# Reading a nanobody interface through its substitutions

The target is an Fe-S metabolism associated domain-containing protein from Bacteroidales.

Target sequence: MKTKAIYKHQVDFIETLRELDTWVDKFNFLIDLSSLISPVCSSELIPYRIAACQSRTYFRAWSEDGLLRVDGWSNTPVQRGIVASMIKMFDHVPLSEFSTETDIFFHKNSGLINNLTPLRQEGLKEMIKRIIVLYKDTK

Starting nanobody, numbered sequentially rather than by an antibody scheme: QVQLVESGGGLVQAEGSLRLSCLVSGDTDSVYILGWYRQAPGKQREFVARITSSGVTAYADSVRGRFTISKDNSKKTLYLQMGSLQPEDTAVYYCRLLGFASYWGQGTQVTVSS

Every structure and effect here comes from computational prediction, with nothing measured in a lab.

## The CDR3 and CDR2 contacts

Q: The binder's Phe100, in CDR3, nestles among target Phe13, Leu33, Ser85, Lys88 and Met89. What does Phe100 to Trp do?

A: Computed binding goes down, and no reliable complex emerges. The larger ring probably overfills this largely hydrophobic pocket.

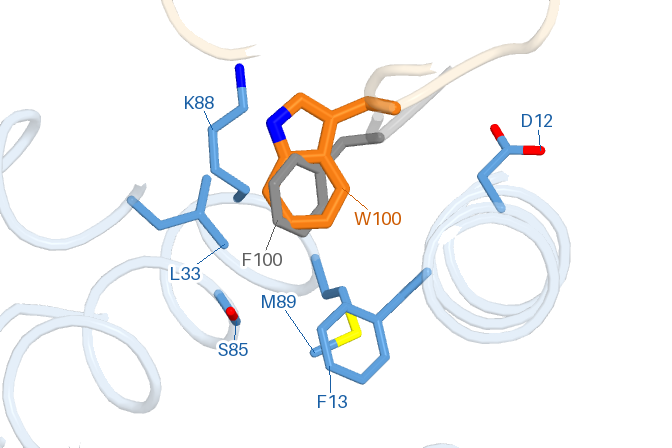
Phe100 (gray) to Trp (orange), with target residues in blue, including Phe13, Leu33 and Met89. The close-ups each come from a single predicted structure, whose polar contacts are dashed; the description keeps to bonds found in a majority of the models.

Q: In CDR2, Arg50 forms salt bridges with target Asp21 and Asp25, touches Glu19 and Leu20, and hydrogen-bonds to Glu19's backbone. How does Arg50 to Met fare?

A: It brings a large predicted loss, leaving the binder's placement uncertain. Methionine cannot form salt bridges, though that alone need not explain the result.

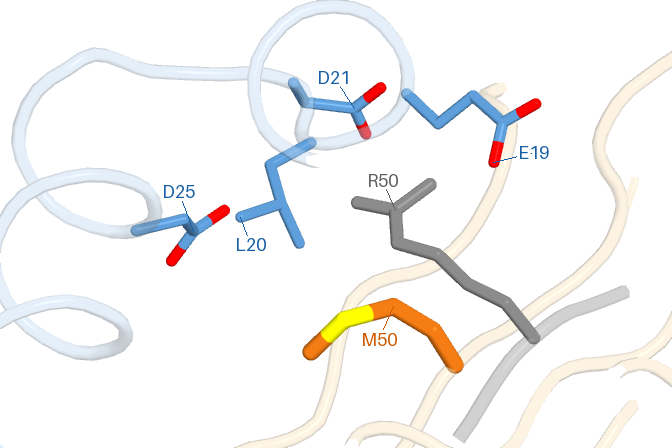
Arg50 to Met, beside target Glu19, Leu20, Asp21 and Asp25.

Q: Val56, also in CDR2, has no consistent target contact. What about Val56 to Ile?

A: The substitution is predicted to be tolerated, but is not kept. Isoleucine reaches target Asn28, while binder Ser102 loses its backbone hydrogen bond to target Asp12.

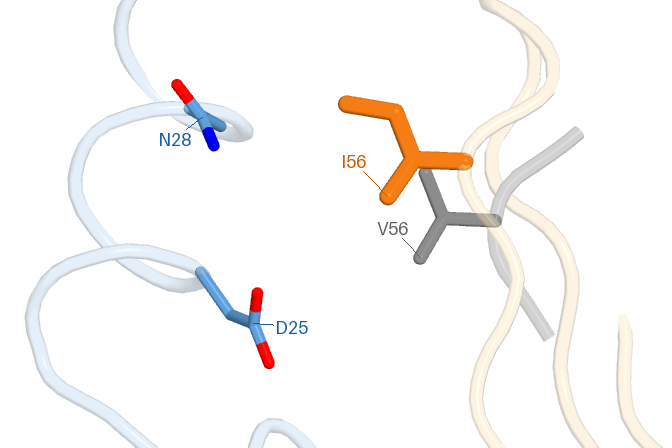
Val56 to Ile, near target Asp25 and Asn28.

Q: CDR3's Leu98 rests against target Thr16 and Glu19. What follows from Leu98 to Glu?

A: Computed binding drops sharply, with no dependable bound arrangement. Losing leucine's fit and adding negative charge beside target Glu19 may both contribute.

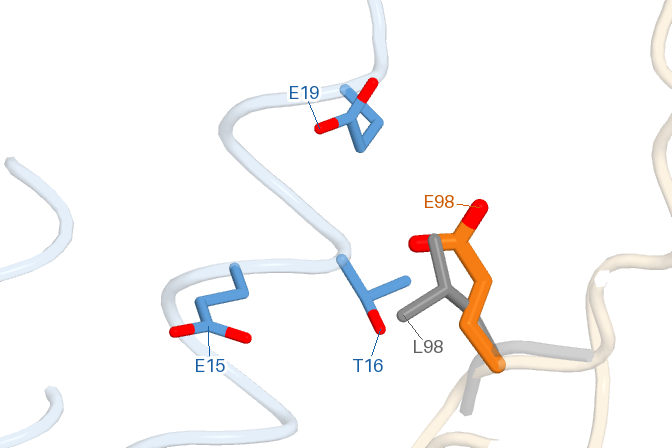
Leu98 to Glu, with target Glu15, Thr16 and Glu19.

Q: Back in the pocket lined by target Phe13, Leu33 and Met89, what does Phe100 to Glu do?

A: It is predicted to be very damaging, and the binder cannot be placed with confidence. A carboxylate is presumably a poor replacement for a ring among oily side chains.

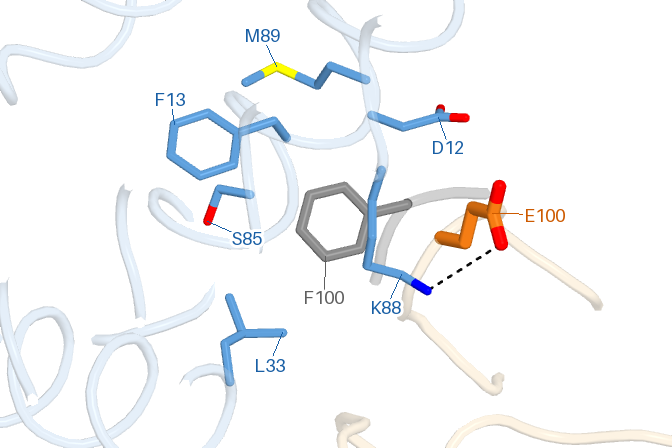
Phe100 to Glu, amid target Phe13, Leu33, Lys88 and Met89.

Q: Arg50 to Val replaces the binder's partner for target Asp21 and Asp25. How does this candidate compare?

A: The change is predicted to be harmless, though the working design keeps arginine. Valine touches only target Glu19, and binder Ser102's bond to target Asp12 disappears. The contacts don't explain why valine passes where methionine fails.

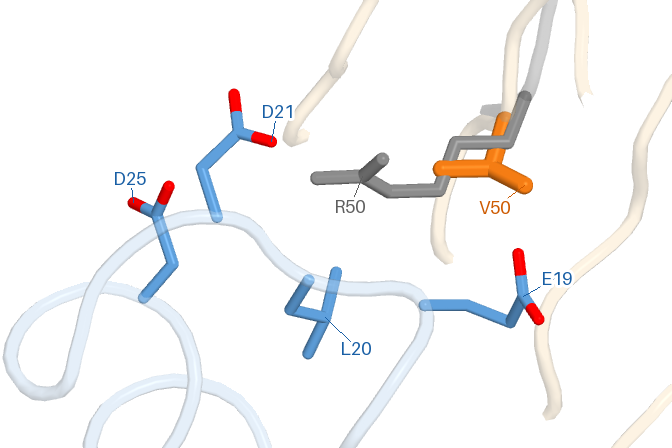
Arg50 to Val, beside target Glu19, Asp21 and Asp25.

## CDR1 and the CDR3 loop

Q: CDR1's Val31 lies against target Phe29, Asp32, Leu33 and Leu36. What happens with Val31 to Pro?

A: Computed binding holds about level, and valine stays. Proline misses target Phe29 and binder Ser102 loses its backbone bond, but binder Ser30 now meets target Leu36 and Lys88, perhaps compensating.

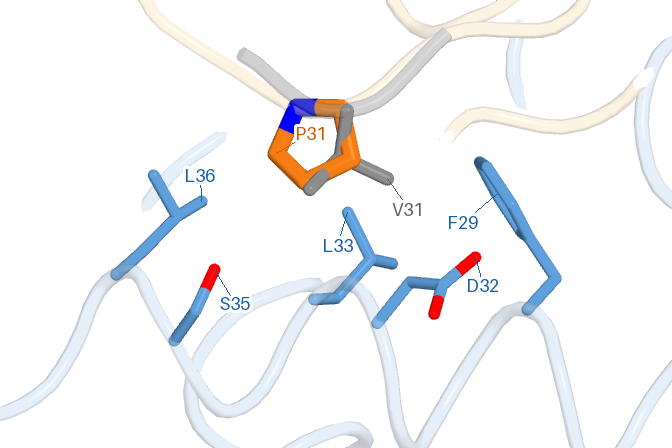
Val31 to Pro, with target Phe29, Asp32, Leu33 and Leu36.

Q: Ala101, in CDR3, only grazes target Asp12. What does Ala101 to Ser bring?

A: A predicted gain, and Ser101 enters the working design. The contacts offer no clear reason: serine also just grazes Asp12, binder Arg50 stops packing against target Glu19, and binder Ser102 loses its backbone bond.

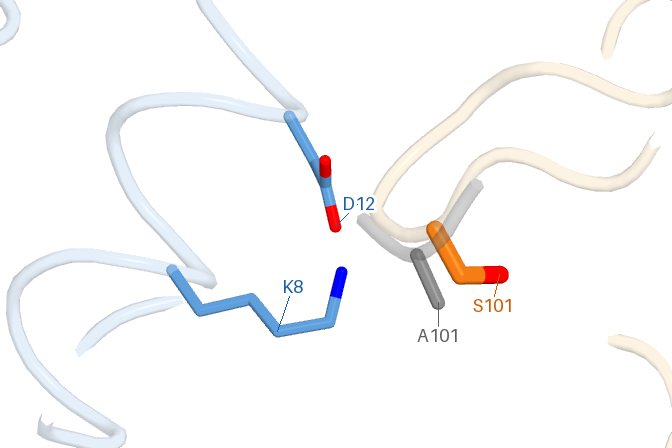
Ala101 to Ser, near target Lys8 and Asp12.

Q: The backbone of CDR3's Gly99 hydrogen-bonds to target Thr16. How does Gly99 to Asn fare?

A: It is predicted to be harmful. The bond vanishes, and asparagine merely brushes target Lys88. The loop may need glycine's small size or flexibility here.

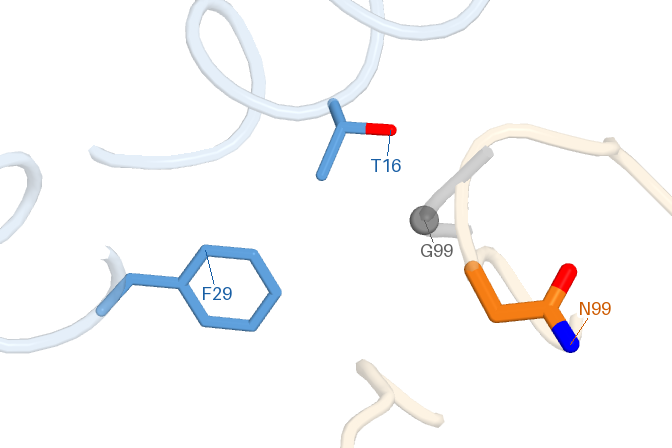
Gly99 to Asn, with target Thr16 and Phe29.

Q: Leu98 to Val shortens the binder side chain that meets target Thr16 and Glu19. What is the effect?

A: A large predicted loss, with no trustworthy model of the complex. Valine is hydrophobic too, so leucine's length and shape probably matter.

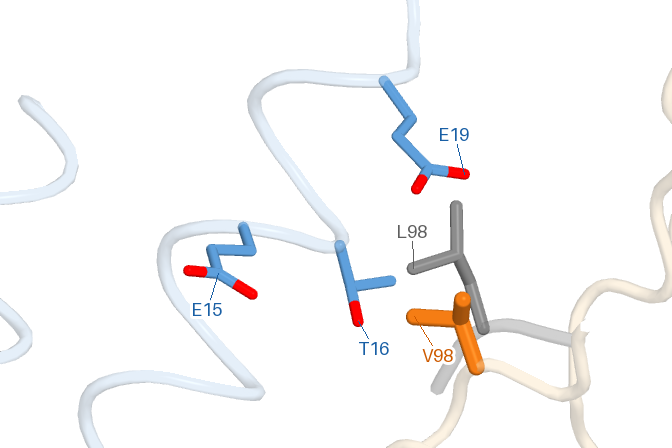
Leu98 to Val, with target Glu15, Thr16 and Glu19.

Q: CDR1's Asp29 makes a salt bridge with target Lys88. What about Asp29 to Tyr?

A: Computed binding goes down. Tyrosine leans on Lys88, while binder Arg50 regains packing with target Glu19 but loses its bridge to Asp25. Packing seems not to repay the missing charge pairs.

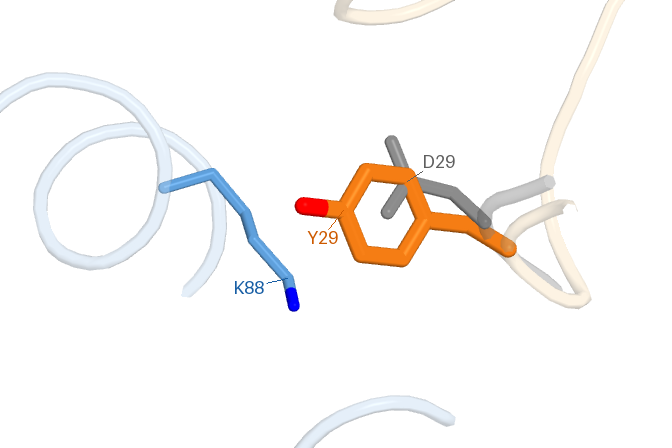
Asp29 to Tyr, next to target Lys88.

## Along the target's acidic stretch

Q: CDR3's Ser102 now makes only glancing contact with target Asp12 and Glu15. What does Ser102 to Pro do?

A: It is predicted to be advantageous, and Pro102 joins the working design. The ring settles against both residues, and this packing, or a stiffer loop, may outweigh binder Arg50's lost hydrogen bond to target Glu19's backbone.

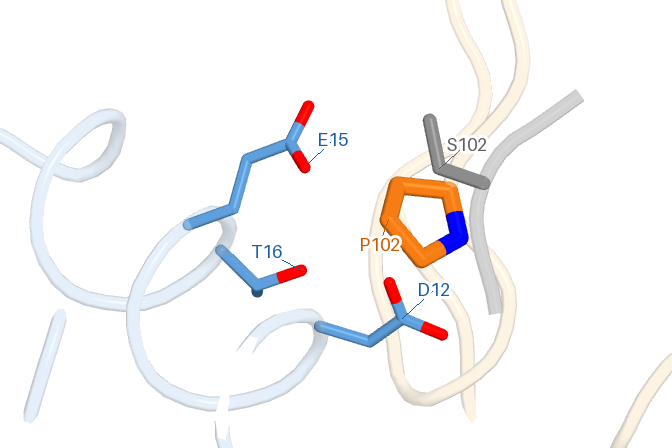
Ser102 to Pro, with target Asp12, Glu15 and Thr16.

Q: Binder Arg50 still touches target Leu20 and pairs with Asp21 and Asp25. How does Arg50 to Lys compare?

A: Computed binding falls steeply. Lysine scarcely reaches Asp25, binder Tyr37 stops packing against target Glu19, and binder Ser54 loses its hydrogen bond to target Asp32. Since valine did without the salt bridges earlier, this wider disturbance may be the cause.

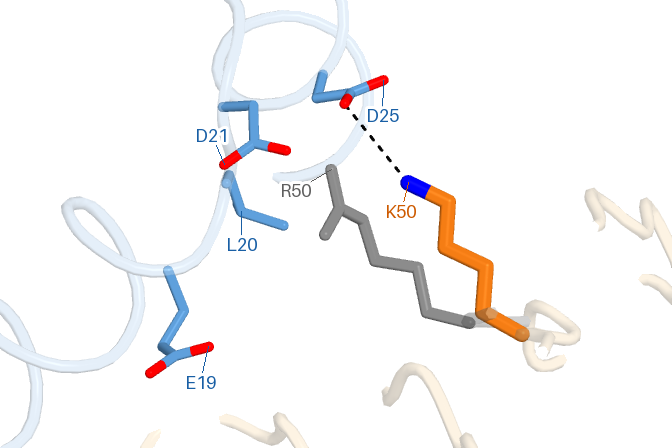
Arg50 to Lys, beside target Leu20, Asp21 and Asp25.

Q: Binder Ser101 lightly touches target Asp12. What follows from Ser101 to Phe?

A: This candidate suffers a large predicted loss. The ring meets target His9 and Asp12, but binder Val31 and Tyr37 lose their packing with target Phe29 and Glu19, respectively, and target Asp32's hydrogen bond passes from binder Ser54 to Ser53. The added bulk probably shifts the whole binder.

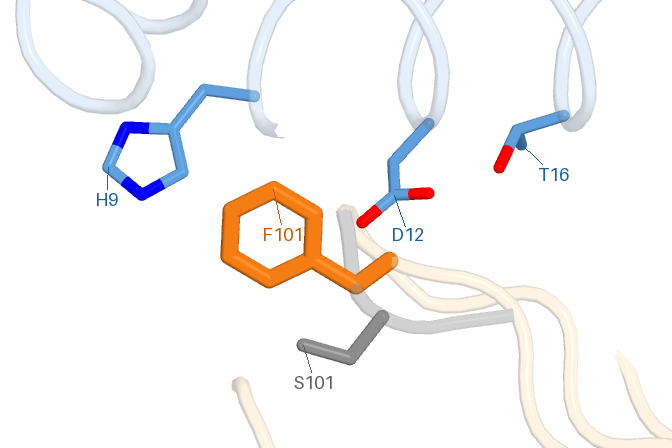
Ser101 to Phe, near target His9, Asp12 and Thr16.

Q: Where the binder lies against target Thr16 and Glu19, what does Leu98 to Lys bring?

A: It is predicted to be very harmful. Lysine contacts target Glu15 and Thr16 and hydrogen-bonds to Thr16 and Asp12's backbone, and binder Arg50 and Ser101 gain hydrogen bonds too. However, binder Tyr37 lets go of target Glu19, and Arg50 of target Leu20. Extra polar contacts apparently cannot replace leucine's fit.

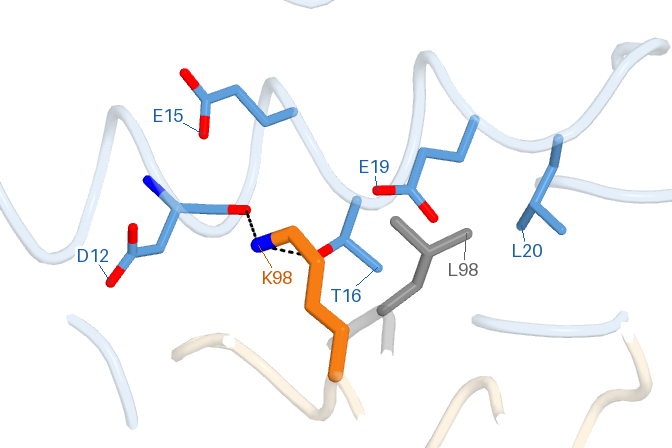
Leu98 to Lys, with target Asp12, Glu15, Thr16 and Glu19.

Q: Gly99 to Lys adds a side chain where the binder's backbone bonds to target Thr16. What happens?

A: Computed binding goes down sharply, and the binder's position becomes unclear. As with asparagine, the likely problem is too little room or a backbone shape that favors glycine.

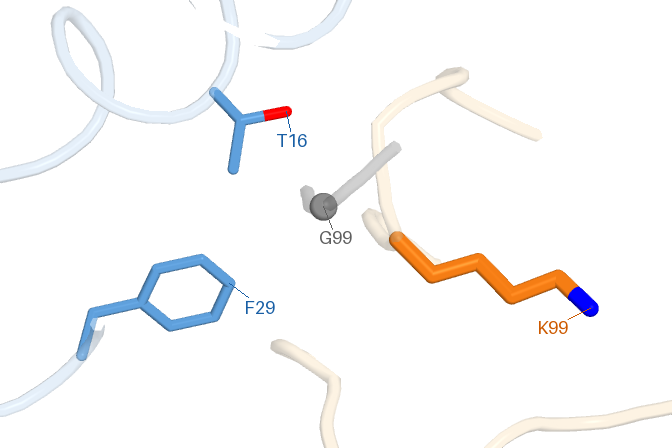
Gly99 to Lys, with target Thr16 and Phe29.

Q: Binder Pro102 sits against target Asp12 and Glu15. How does Pro102 to Asn fare?

A: Computed binding goes up, and the working design takes Asn102. It hydrogen-bonds to target Asp12, Glu15 and Thr16, while binder Ser101 and the Phe100 backbone bond to target His9. Binder Arg50 recovers its bond to target Glu19's backbone, though binder Arg96 loses a salt bridge with Glu19. Unlike proline, asparagine can donate hydrogen bonds from both backbone and side chain, which likely suits this acidic helix.

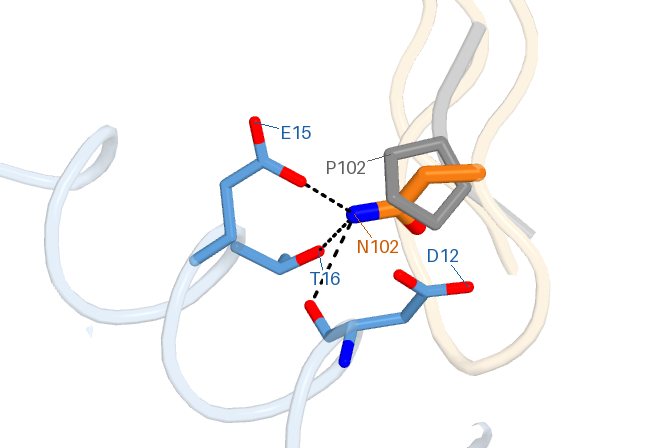
Pro102 to Asn, with target Asp12, Glu15 and Thr16.

## The CDR1 edge

Q: CDR1's Ser30 just brushes target Leu36. What about Ser30 to Ala?

A: The substitution is predicted to be tolerated, and serine stays. Alanine makes the same faint contact, suggesting the hydroxyl matters little, while binder Asp29 adds packing against target Lys88.

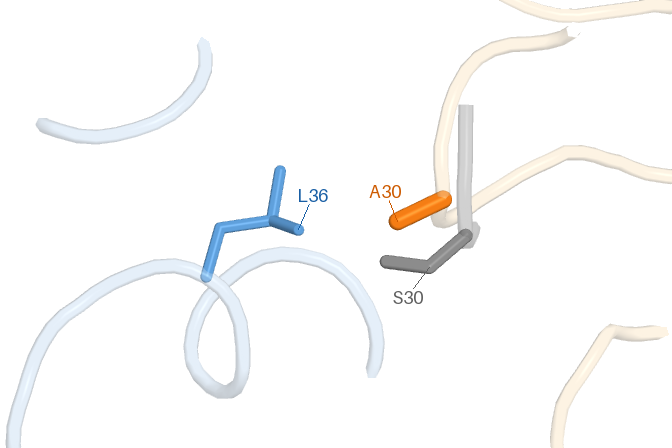
Ser30 to Ala, near target Leu36.

## The whole interface

The best design carries Ala101 to Ser and Ser102 to Asn, a large predicted gain over the start, with a confidently modelled interface.

Final sequence: QVQLVESGGGLVQAEGSLRLSCLVSGDTDSVYILGWYRQAPGKQREFVARITSSGVTAYADSVRGRFTISKDNSKKTLYLQMGSLQPEDTAVYYCRLLGFSNYWGQGTQVTVSS

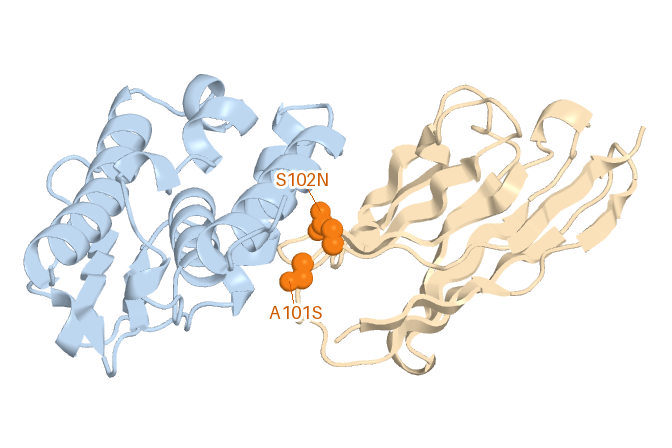
The final complex, with the target pale blue, the binder pale orange, and Ser101 and Asn102 as orange spheres.

The predictions favor a closely fitted CDR3: leucine at 98 against target Thr16 and Glu19, glycine at 99, and phenylalanine at 100 in the pocket around target Phe13, Leu33 and Met89. They prefer small polar side chains at 101 and 102, hydrogen-bonding along the target helix from His9 to Thr16.

Around this core, binder Val31 and Ile33 cover hydrophobic surface near target Phe29, and binder Tyr37 and Ser54 hydrogen-bond to target Glu19 and Asp32, respectively. Charges pair up, with binder Asp29 facing target Lys88, Arg96 facing Glu15, and Arg50 facing Asp21 and Asp25, although valine at 50 is tolerated in the starting design.

The predictions argue against methionine or lysine at 50, tyrosine at 29, a shorter or charged residue at 98, adding a side chain at 99, a larger ring or an acid at 100, and bulk at 101.